The starting design was a 122-residue nanobody (VHH), modelled against elongation factor 1-beta from a Candidatus Bathyarchaeota archaeon.

Target: MPAMRRSNYLAMRKMPRLRPTLQMSKVRLHRTIEKIQLTKVLVSIKIFPSDTTTDMNVLKDKVRKTLEGKASIYKYEEEPVAFGLVALIAHVLVPEEVQGRMDEVEDLLKQTDGVSEVQVMVSRRIA

Starting nanobody: QVQLVETGGGLVQAGGSLRLSCAASGNNIHVETMGWYRQAPGKQRELVAAISFVGSTVYADSVQGRFTISRDNAKNAVYLQMNSLTPEDTAVYFCNAVIYPFDEEISREEYWGQGTQVTVSS

Here is the predicted structure of the unmutated complex.
């Protein structure tokens, strides 16, 4: 039972079924690793800096450090909003199966120095 | 392009220990799952251990309690500490990773190392 050669293996060792042992091993391999693989959601988050003098590269670095280990940043975009204020849009990969992770990401970004507001814009599942 | 670089194999006496390392090289990537497979002469390649981006692990029954997998997300590296080795652990060990390269479109891709020999003598 703890070994990969369980009772299914013994049943599959009959002479006319030489190939099923190979196929079952591949299936077990994929099923086992599937238990820990996570579905990803790509989330676009609009981040408003605290003032118009914010250096976007500094803000990007703070966001990267804030999200380390929680979500991966695919890319950034910058969006002018008004009178010299530029919003930073971060497109991030977030695991779907980790309960509360998106809320955690949003809260961490809201607490980041130099950030006044955060808006989750869109999300979509990635295969 | 992404490459997996493996180190740490070799020859060891039964009861001994080895530590395998594997790092994913490349910029602008997300490494989701990393792990180790092994293949002994005349046998099928089998999963040894794997670890997800968030630290969830799986182990083959035959290595549970003797082997420990860990990862360093900052280095995109995975490590396999192998203790209490027996001759049945002799195999070529392959690093494996599921990676999302950050291109114009994000896609899930699987990469393999070239393998490293582990030999456990009596």
């Amino acid at each position: 039972m703890p070994a990969m050669r369980r009772s299914n293996y013994l049943a599959m060792r009959k002479m006319p079924r030489l190939r099923p042992t190979l196929q079952m091993s591949k299936v077990r391999l994929h099923r086992t690793i599937e238990k820990i693989q996570l579905t990803k959601v790509l989330v676009s988050i609009k981040i408003f800096p605290s003032d118009t003098t914010t250096d976007m590269n500094v803000l990007k670095d703070k966001v990267r450090k804030t999200l380390e280990g929680k979500a991966s940043i695919y890319k950034y975009e910058e969006e002018p909003v008004a009178f010299g204020l530029v919003a930073l849009i971060a497109h991030v990969l977030v695991p779907e199966e980790v309960q509360g992770r998106m809320d955690e990401v949003e809260d961490l970004l809201k607490q980041t120095d130099g950030v006044s507001e955060v808006q989750v814009m869109v999300s979509r599942r990635i295969a | 392009q992404v490459q997996l670089v493996e180190t740490g194999g070799g020859l060891v006496q039964a009861g001994g220990s080895l530590r395998l390392s594997c790092a994913a090289s490349g910029n602008n990537i997300h490494v989701e799952t990393m792990g180790w497979y092994r293949q002994a002469p005349g046998k099928q390649r089998e999963l040894v251990a794997a670890i997800s981006f968030v630290g969830s692990t799986v182990y083959a029954d035959s290595v549970q309690g003797r082997f420990t997998i860990s990862r360093d997300n900052a280095k995109n590296a995975v490590y396999l500490q192998m203790n209490s080795l027996t001759p049945e652990d002799t195999a070529v060990y392959f690093c494996n990773a599921v990676i999302y390269p950050f291109d114009e479109e994000i896609s899930r891709e699987e990469y393999w190392g070239q393998g490293t020999q582990v030999t456990v003598s009596s």

Numbering is sequential along each chain, not by an antibody scheme. All structures and binding outcomes here were predicted by computer, not measured.

In CDR1, His30 hydrogen-bonded to target Ser72 and Glu32 formed a salt bridge with target Lys40. CDR2 lay mainly against target Ile36 and Leu38, while CDR3 covered a strand surface including target Leu42, Tyr74 and Leu93. Framework residues Tyr37 and Leu47 met target Leu29. This design was the first parent, the best so far against which each mutant was compared.

Ser56Thr + Ile106Val + Ser107Thr, in CDR2 and CDR3, ranked worse. Thr56 stayed against target Ile36, and position 107 still had no steady partner. The shorter Val106 kept target Tyr74 but exchanged Leu42 for Ile126. Reduced hydrophobic reach may have mattered, though no mutation was tested alone.

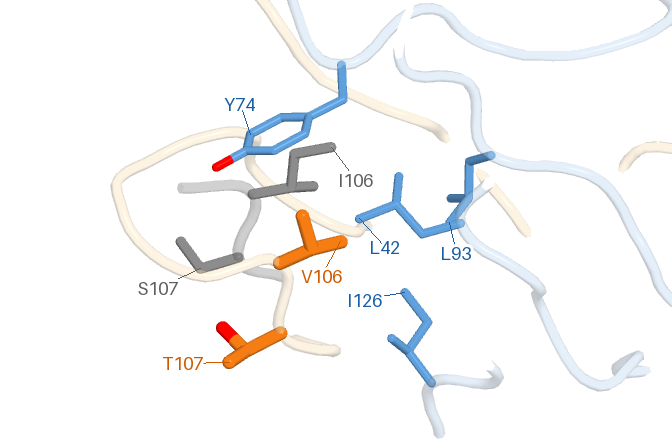
Ile106Val and Ser107Thr near target Leu42, Tyr74, Leu93 and Ile126, with old side chains gray, new ones orange and target residues blue. Dashes in these pictures mark polar contacts in a single prediction; some don't hold up in repeat predictions, and the text doesn't count them.

Val58Gln + Tyr100Ser + Asp103Val, in the same loops, sent computed binding sharply down and left no reliable model of the complex. Val58 had rested on target Thr32 and Ile36, Tyr100 on target Lys40 and Ile126, and Asp103 had made a backbone hydrogen bond with target Tyr74. A polar side chain against the helix and a missing aromatic ring were both plausible costs.

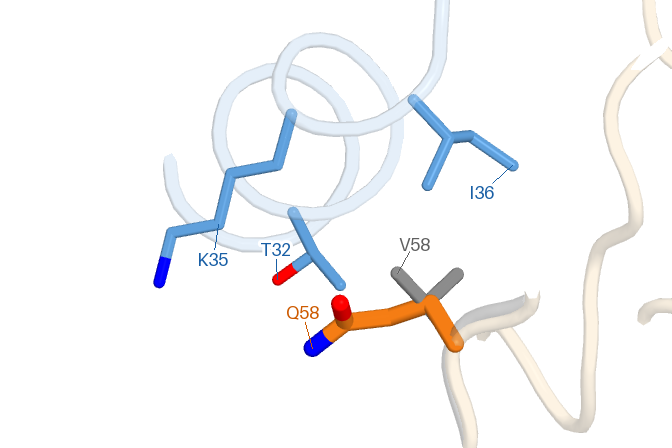
Val58Gln laid onto the parent's pose, near target Thr32, Lys35 and Ile36.

Val54Ser + Glu105Asp + Arg108Pro was computed to be highly unfavorable, and its placement was uncertain. It removed the CDR2 side chain that met target Leu38 and the CDR3 arginine that hydrogen-bonded to target Gln37; Glu105 had no regular partner. Proline may also have constrained the loop.

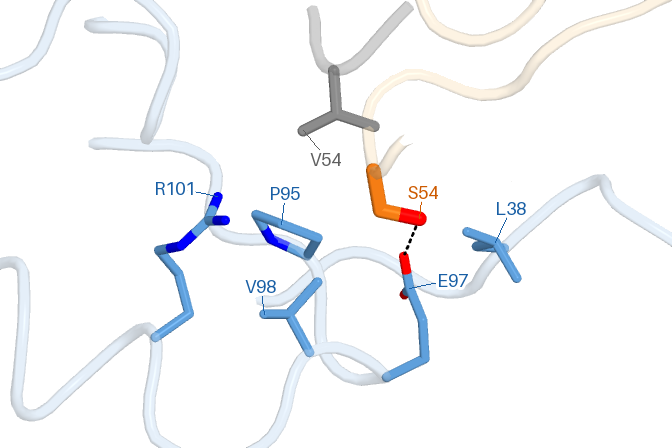
Val54Ser near target Leu38, Pro95, Glu97, Val98 and Arg101.

Thr33Val + Ile51Tyr + Glu104Gln, spanning all three CDRs, ranked about level with the parent, which was kept. In a shifted pose, Val33 settled against target Ile33, Ile36 and Gln37, closer than threonine had been. Position 51 remained peripheral, and Gln104 lost the backbone hydrogen bond with target Tyr74. Gains and losses may have cancelled.

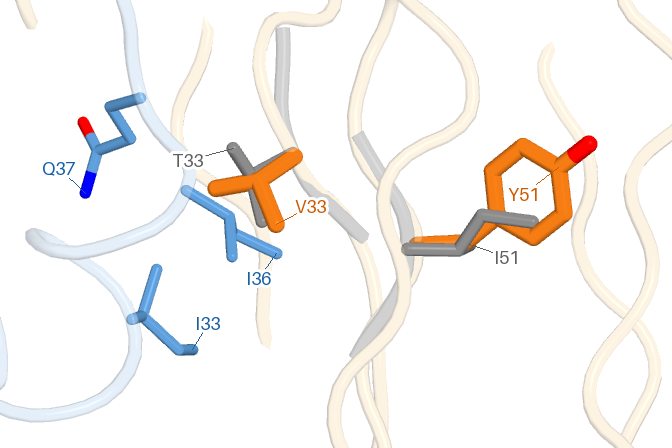
Thr33Val and Ile51Tyr near target Ile33, Ile36 and Gln37, with the old binder laid onto the new pose.

Glu32Asp, in CDR1, ranked better. The shorter acid kept the salt bridge to target Lys40 and traded contact with target Leu38 for a hydrogen bond to Gln37. The pose shifted, bringing binder Thr33 against target Ile36 and binder Val54 against target Val98. Holding the charge nearer the backbone apparently allowed a closer fit. This mutant became the parent.

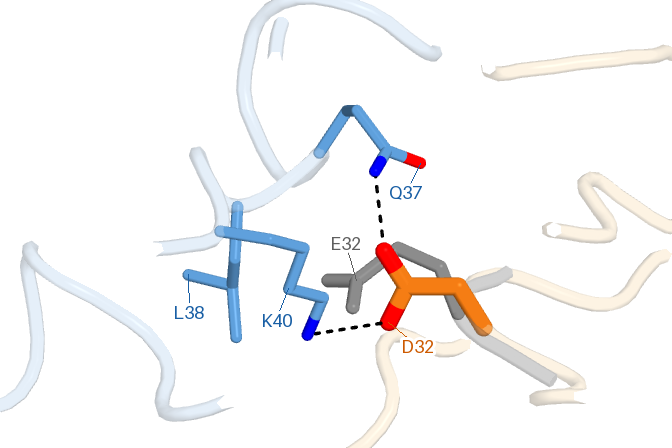
Glu32Asp near target Gln37, Leu38 and Lys40, with the old binder laid onto the new pose.

Ser52Gly + Thr57Val + Phe102Trp was expected to reduce affinity. In CDR2, Gly52 only grazed target Ile36, where serine had made steady contact, and Val57 lost threonine's faint touch. In CDR3, the larger Trp102 kept target Tyr74 but left Ile73 and Leu93 for Lys75 and His91. Binder Tyr100 gained hydrogen bonds in the altered pose, evidently too little to compensate.

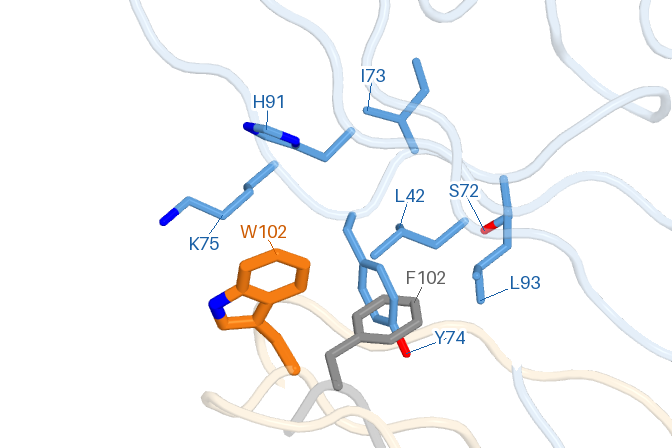
Phe102Trp amid target Leu42, Ser72, Ile73, Tyr74, Lys75, His91 and Leu93.

With Phe102Leu alone, computed binding went down. The pose moved, and leucine held target Tyr74 and Leu93 but missed Ile73. Hydrophobicity without the flat ring seemed insufficient here.

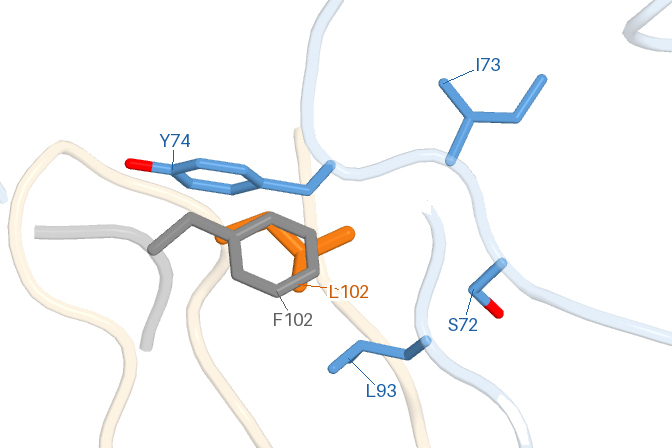
Phe102Leu beside target Ser72, Ile73, Tyr74 and Leu93.

His30Lys, in CDR1, ranked far worse and could not be placed with confidence. Histidine had nestled among target Lys40, Ser72 and Leu93 while hydrogen-bonding to the serine. Lysine probably lost that compact fit and brought a positive charge close to target Lys40.

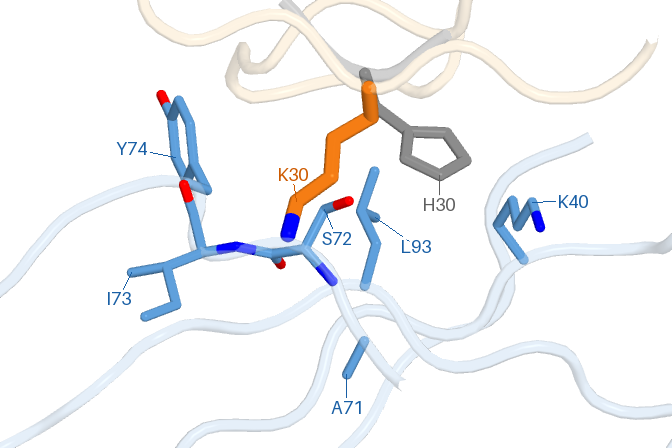
His30Lys laid onto the parent's pose, near target Lys40, Ser72 and Leu93.

Thr33Ile + Arg108Leu + Tyr111Glu was expected to reduce affinity greatly, and no dependable pose emerged. In this parent, CDR1's Thr33 touched target Ile33 and Ile36 and hydrogen-bonded to Gln37, which isoleucine's side chain cannot do. In CDR3, Arg108 had lain along target Leu29 and Tyr111 had brushed target Leu22. Their separate effects were unresolved.

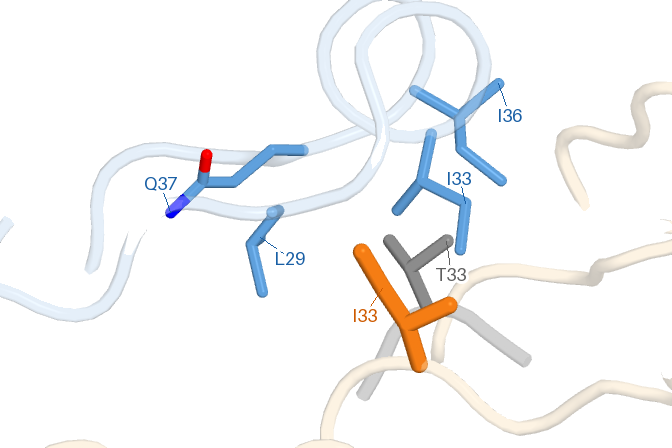
Thr33Ile near target Leu29, Ile33, Ile36 and Gln37.

For Ser52Val + Tyr100His + Asp103Glu, computed binding fell steeply and the docking was unclear. Valine added bulk where CDR2 met target Ile36, histidine offered a smaller ring to target Lys40 and Ile126, and Glu103 altered the residue backbone-bonded to target Tyr74. As before, positions 100 and 103 changed together, so neither could be singled out.

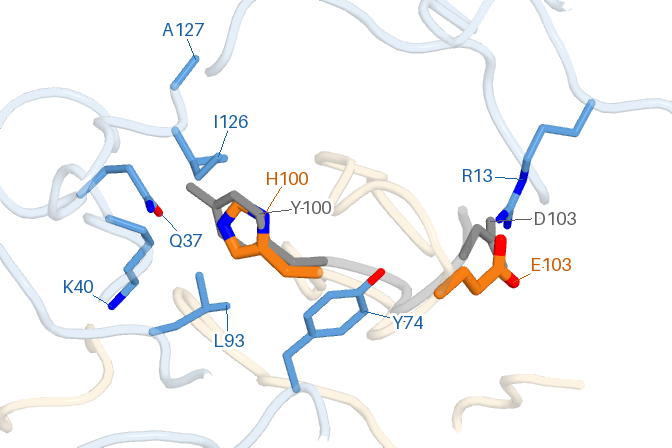
Tyr100His and Asp103Glu laid onto the parent's pose, near target Lys40, Tyr74 and Ile126.

Val98Leu, at the base of CDR3, was computed to be unfavorable. Valine had sat against target Leu29, whereas leucine only skimmed it and Gln37. Binder Thr33 also lost target Ile36, although binder His30 gained a hydrogen bond to target Lys40. The longer side chain seemed to fit less snugly.

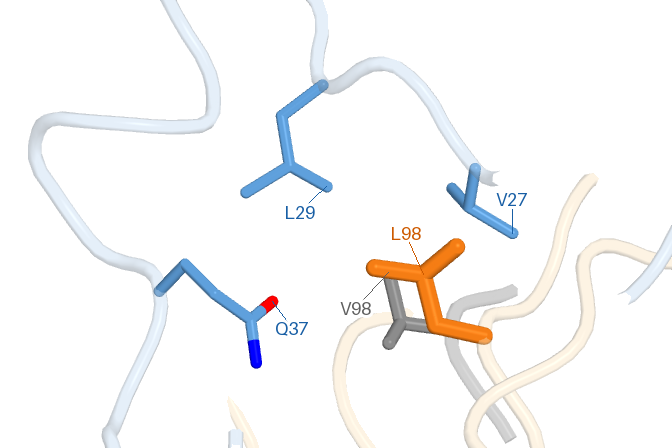
Val98Leu near target Val27, Leu29 and Gln37.

Asp32Ala + Thr33Val + Ile106Thr ranked much worse, without a trustworthy pose. It removed CDR1's salt bridge to target Lys40 and both its side-chain hydrogen bonds to target Gln37. It also put a polar CDR3 residue where isoleucine had met target Leu42 and Tyr74. Since Val33 had been tolerated in an earlier combination, the other mutations were the likelier causes.

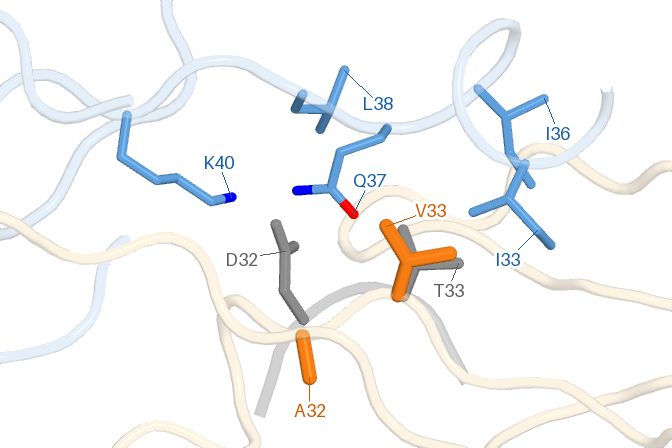
Thr33Val and Asp32Ala laid onto the parent's pose, near target Ile36, Gln37 and Lys40.

Asp32Glu + Arg108Leu + Glu109Lys lowered computed binding. Glu32 kept the salt bridge but turned from target Gln37 to Leu38, and binder Thr33 lost target Ile36, consistent with the earlier advantage of aspartate. In CDR3, Leu108 exchanged target Leu29 for a backbone hydrogen bond with Ser25, while Lys109 made only glancing contacts.

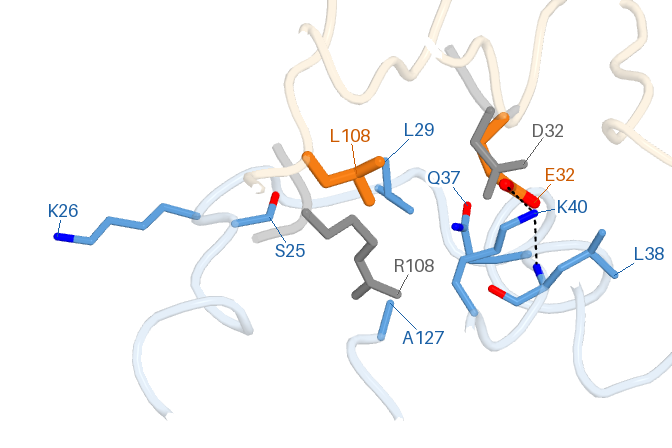
Asp32Glu and Arg108Leu near target Ser25, Leu29, Gln37, Leu38 and Lys40.

Phe102Tyr was computed to be strongly unfavorable. The binder shifted, and this CDR3 ring retained target Tyr74 but lost Ile73 and Leu93. The added hydroxyl may have been hard to accommodate on that largely hydrophobic surface.

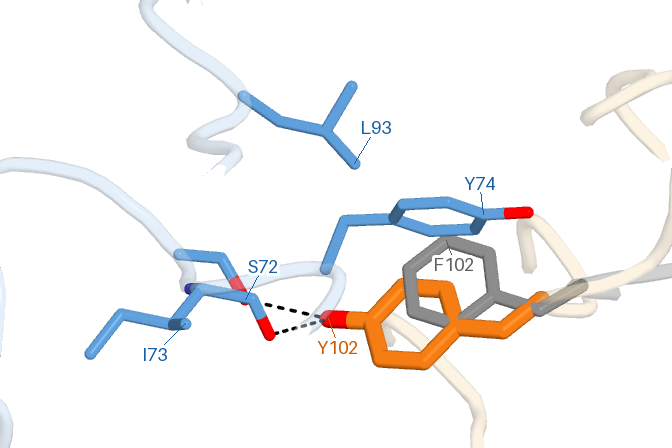
Phe102Tyr beside target Ser72, Ile73, Tyr74 and Leu93, with the old binder laid onto the new pose.

Thr33Val + Ala50Gly + Glu109Ala, one mutation in each CDR, ranked below the parent. In a changed pose, Val33 kept target Ile33 and Ile36 but lacked the hydrogen bond to Gln37. Positions 50 and 109 stayed marginal. That bond, absent from the starting design, might explain why Val33 had seemed harmless there, though the accompanying mutations differed.

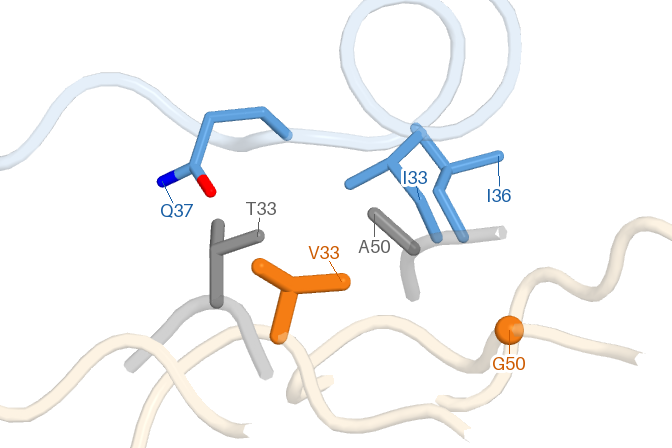
Thr33Val and Ala50Gly near target Ile33, Ile36 and Gln37.

Pro101Lys + Ser107Met + Arg108Asp, all in CDR3, caused a large drop in computed binding and gave no credible pose. Pro101 had no steady partner, Ser107 had brushed target Lys26, and Arg108 had covered target Leu29. These sparse contacts explained little; a changed loop shape or the charge reversal may have contributed.

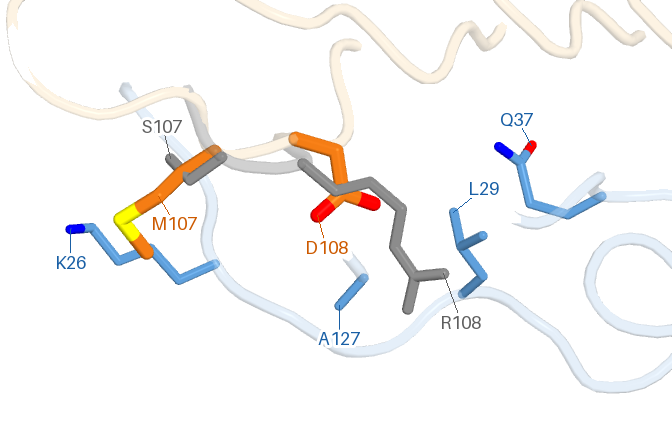
Arg108Asp and Ser107Met near target Lys26, Leu29, Gln37 and Ala127.

Phe53Trp + Glu105Asp + Ile106Phe was expected to enhance affinity. In CDR2, Phe53 had met only target Gly69, whereas Trp53 spread across target Leu38, Lys40, Ala71, Ser72, Leu93, Val94 and Pro95. In CDR3, Phe106 kept target Leu42 and Tyr74 and added Ile126, while Asp105 lightly touched target Gln23. As the pose shifted, binder Tyr100 gained hydrogen bonds to target Gln37 and Lys40, though Phe102 lost target Leu93 and Asp103 lost its backbone bond. Broader aromatic coverage probably helped, but no mutation was isolated. This mutant became the parent.

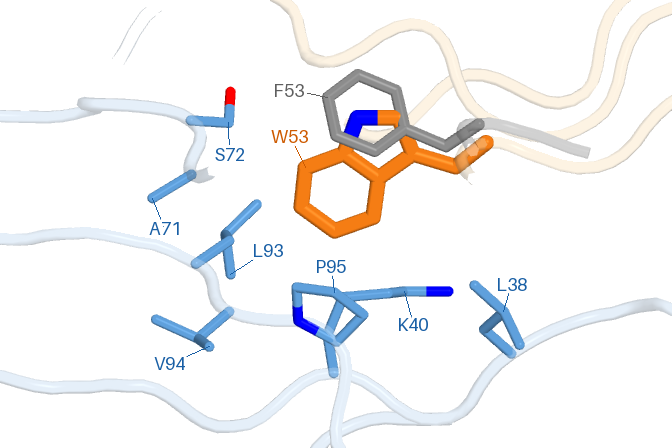
Phe53Trp amid target Leu38, Lys40, Ala71, Ser72, Leu93, Val94 and Pro95.

The best design overall carried Glu32Asp + Phe53Trp + Glu105Asp + Ile106Phe. It ranked far better than the start, with moderate confidence in its predicted interface.

Final nanobody: QVQLVETGGGLVQAGGSLRLSCAASGNNIHVDTMGWYRQAPGKQRELVAAISWVGSTVYADSVQGRFTISRDNAKNAVYLQMNSLTPEDTAVYFCNAVIYPFDEDFSREEYWGQGTQVTVSS

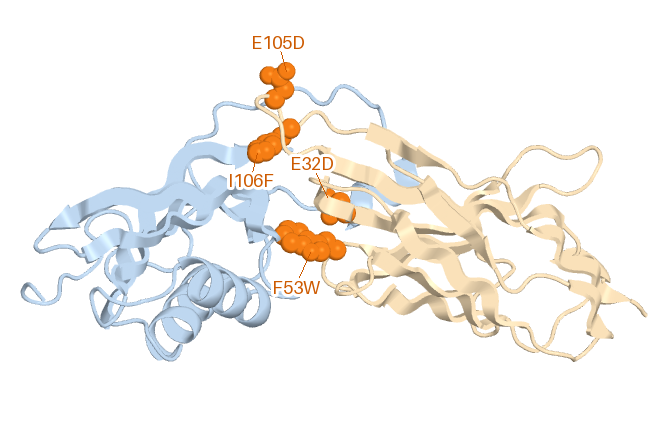
The final complex, with the target pale blue, the binder pale orange and side chains that differ from the start as orange spheres.

For this target, the predictions favored a polar anchor surrounded by well-fitted hydrophobic side chains. Single mutants supported a short acid at binder position 32 for target Lys40 and Gln37, histidine at 30 for target Ser72, phenylalanine at 102 for target Ile73 and Tyr74, and compact valine at 98 for target Leu29. Combined mutants suggested, less firmly, large aromatics at 53 and 106 to cover the patches around target Leu93 and Leu42. They also supported keeping Thr33 and Tyr100 as hydrogen-bonding partners for target Gln37, and Arg108 along target Ser25 to Leu29. The predictions disfavored lysine at 30, leucine at 98, and leucine or tyrosine at 102, as well as combinations that put polar residues at the hydrophobic contacts made by 54, 58 and 106.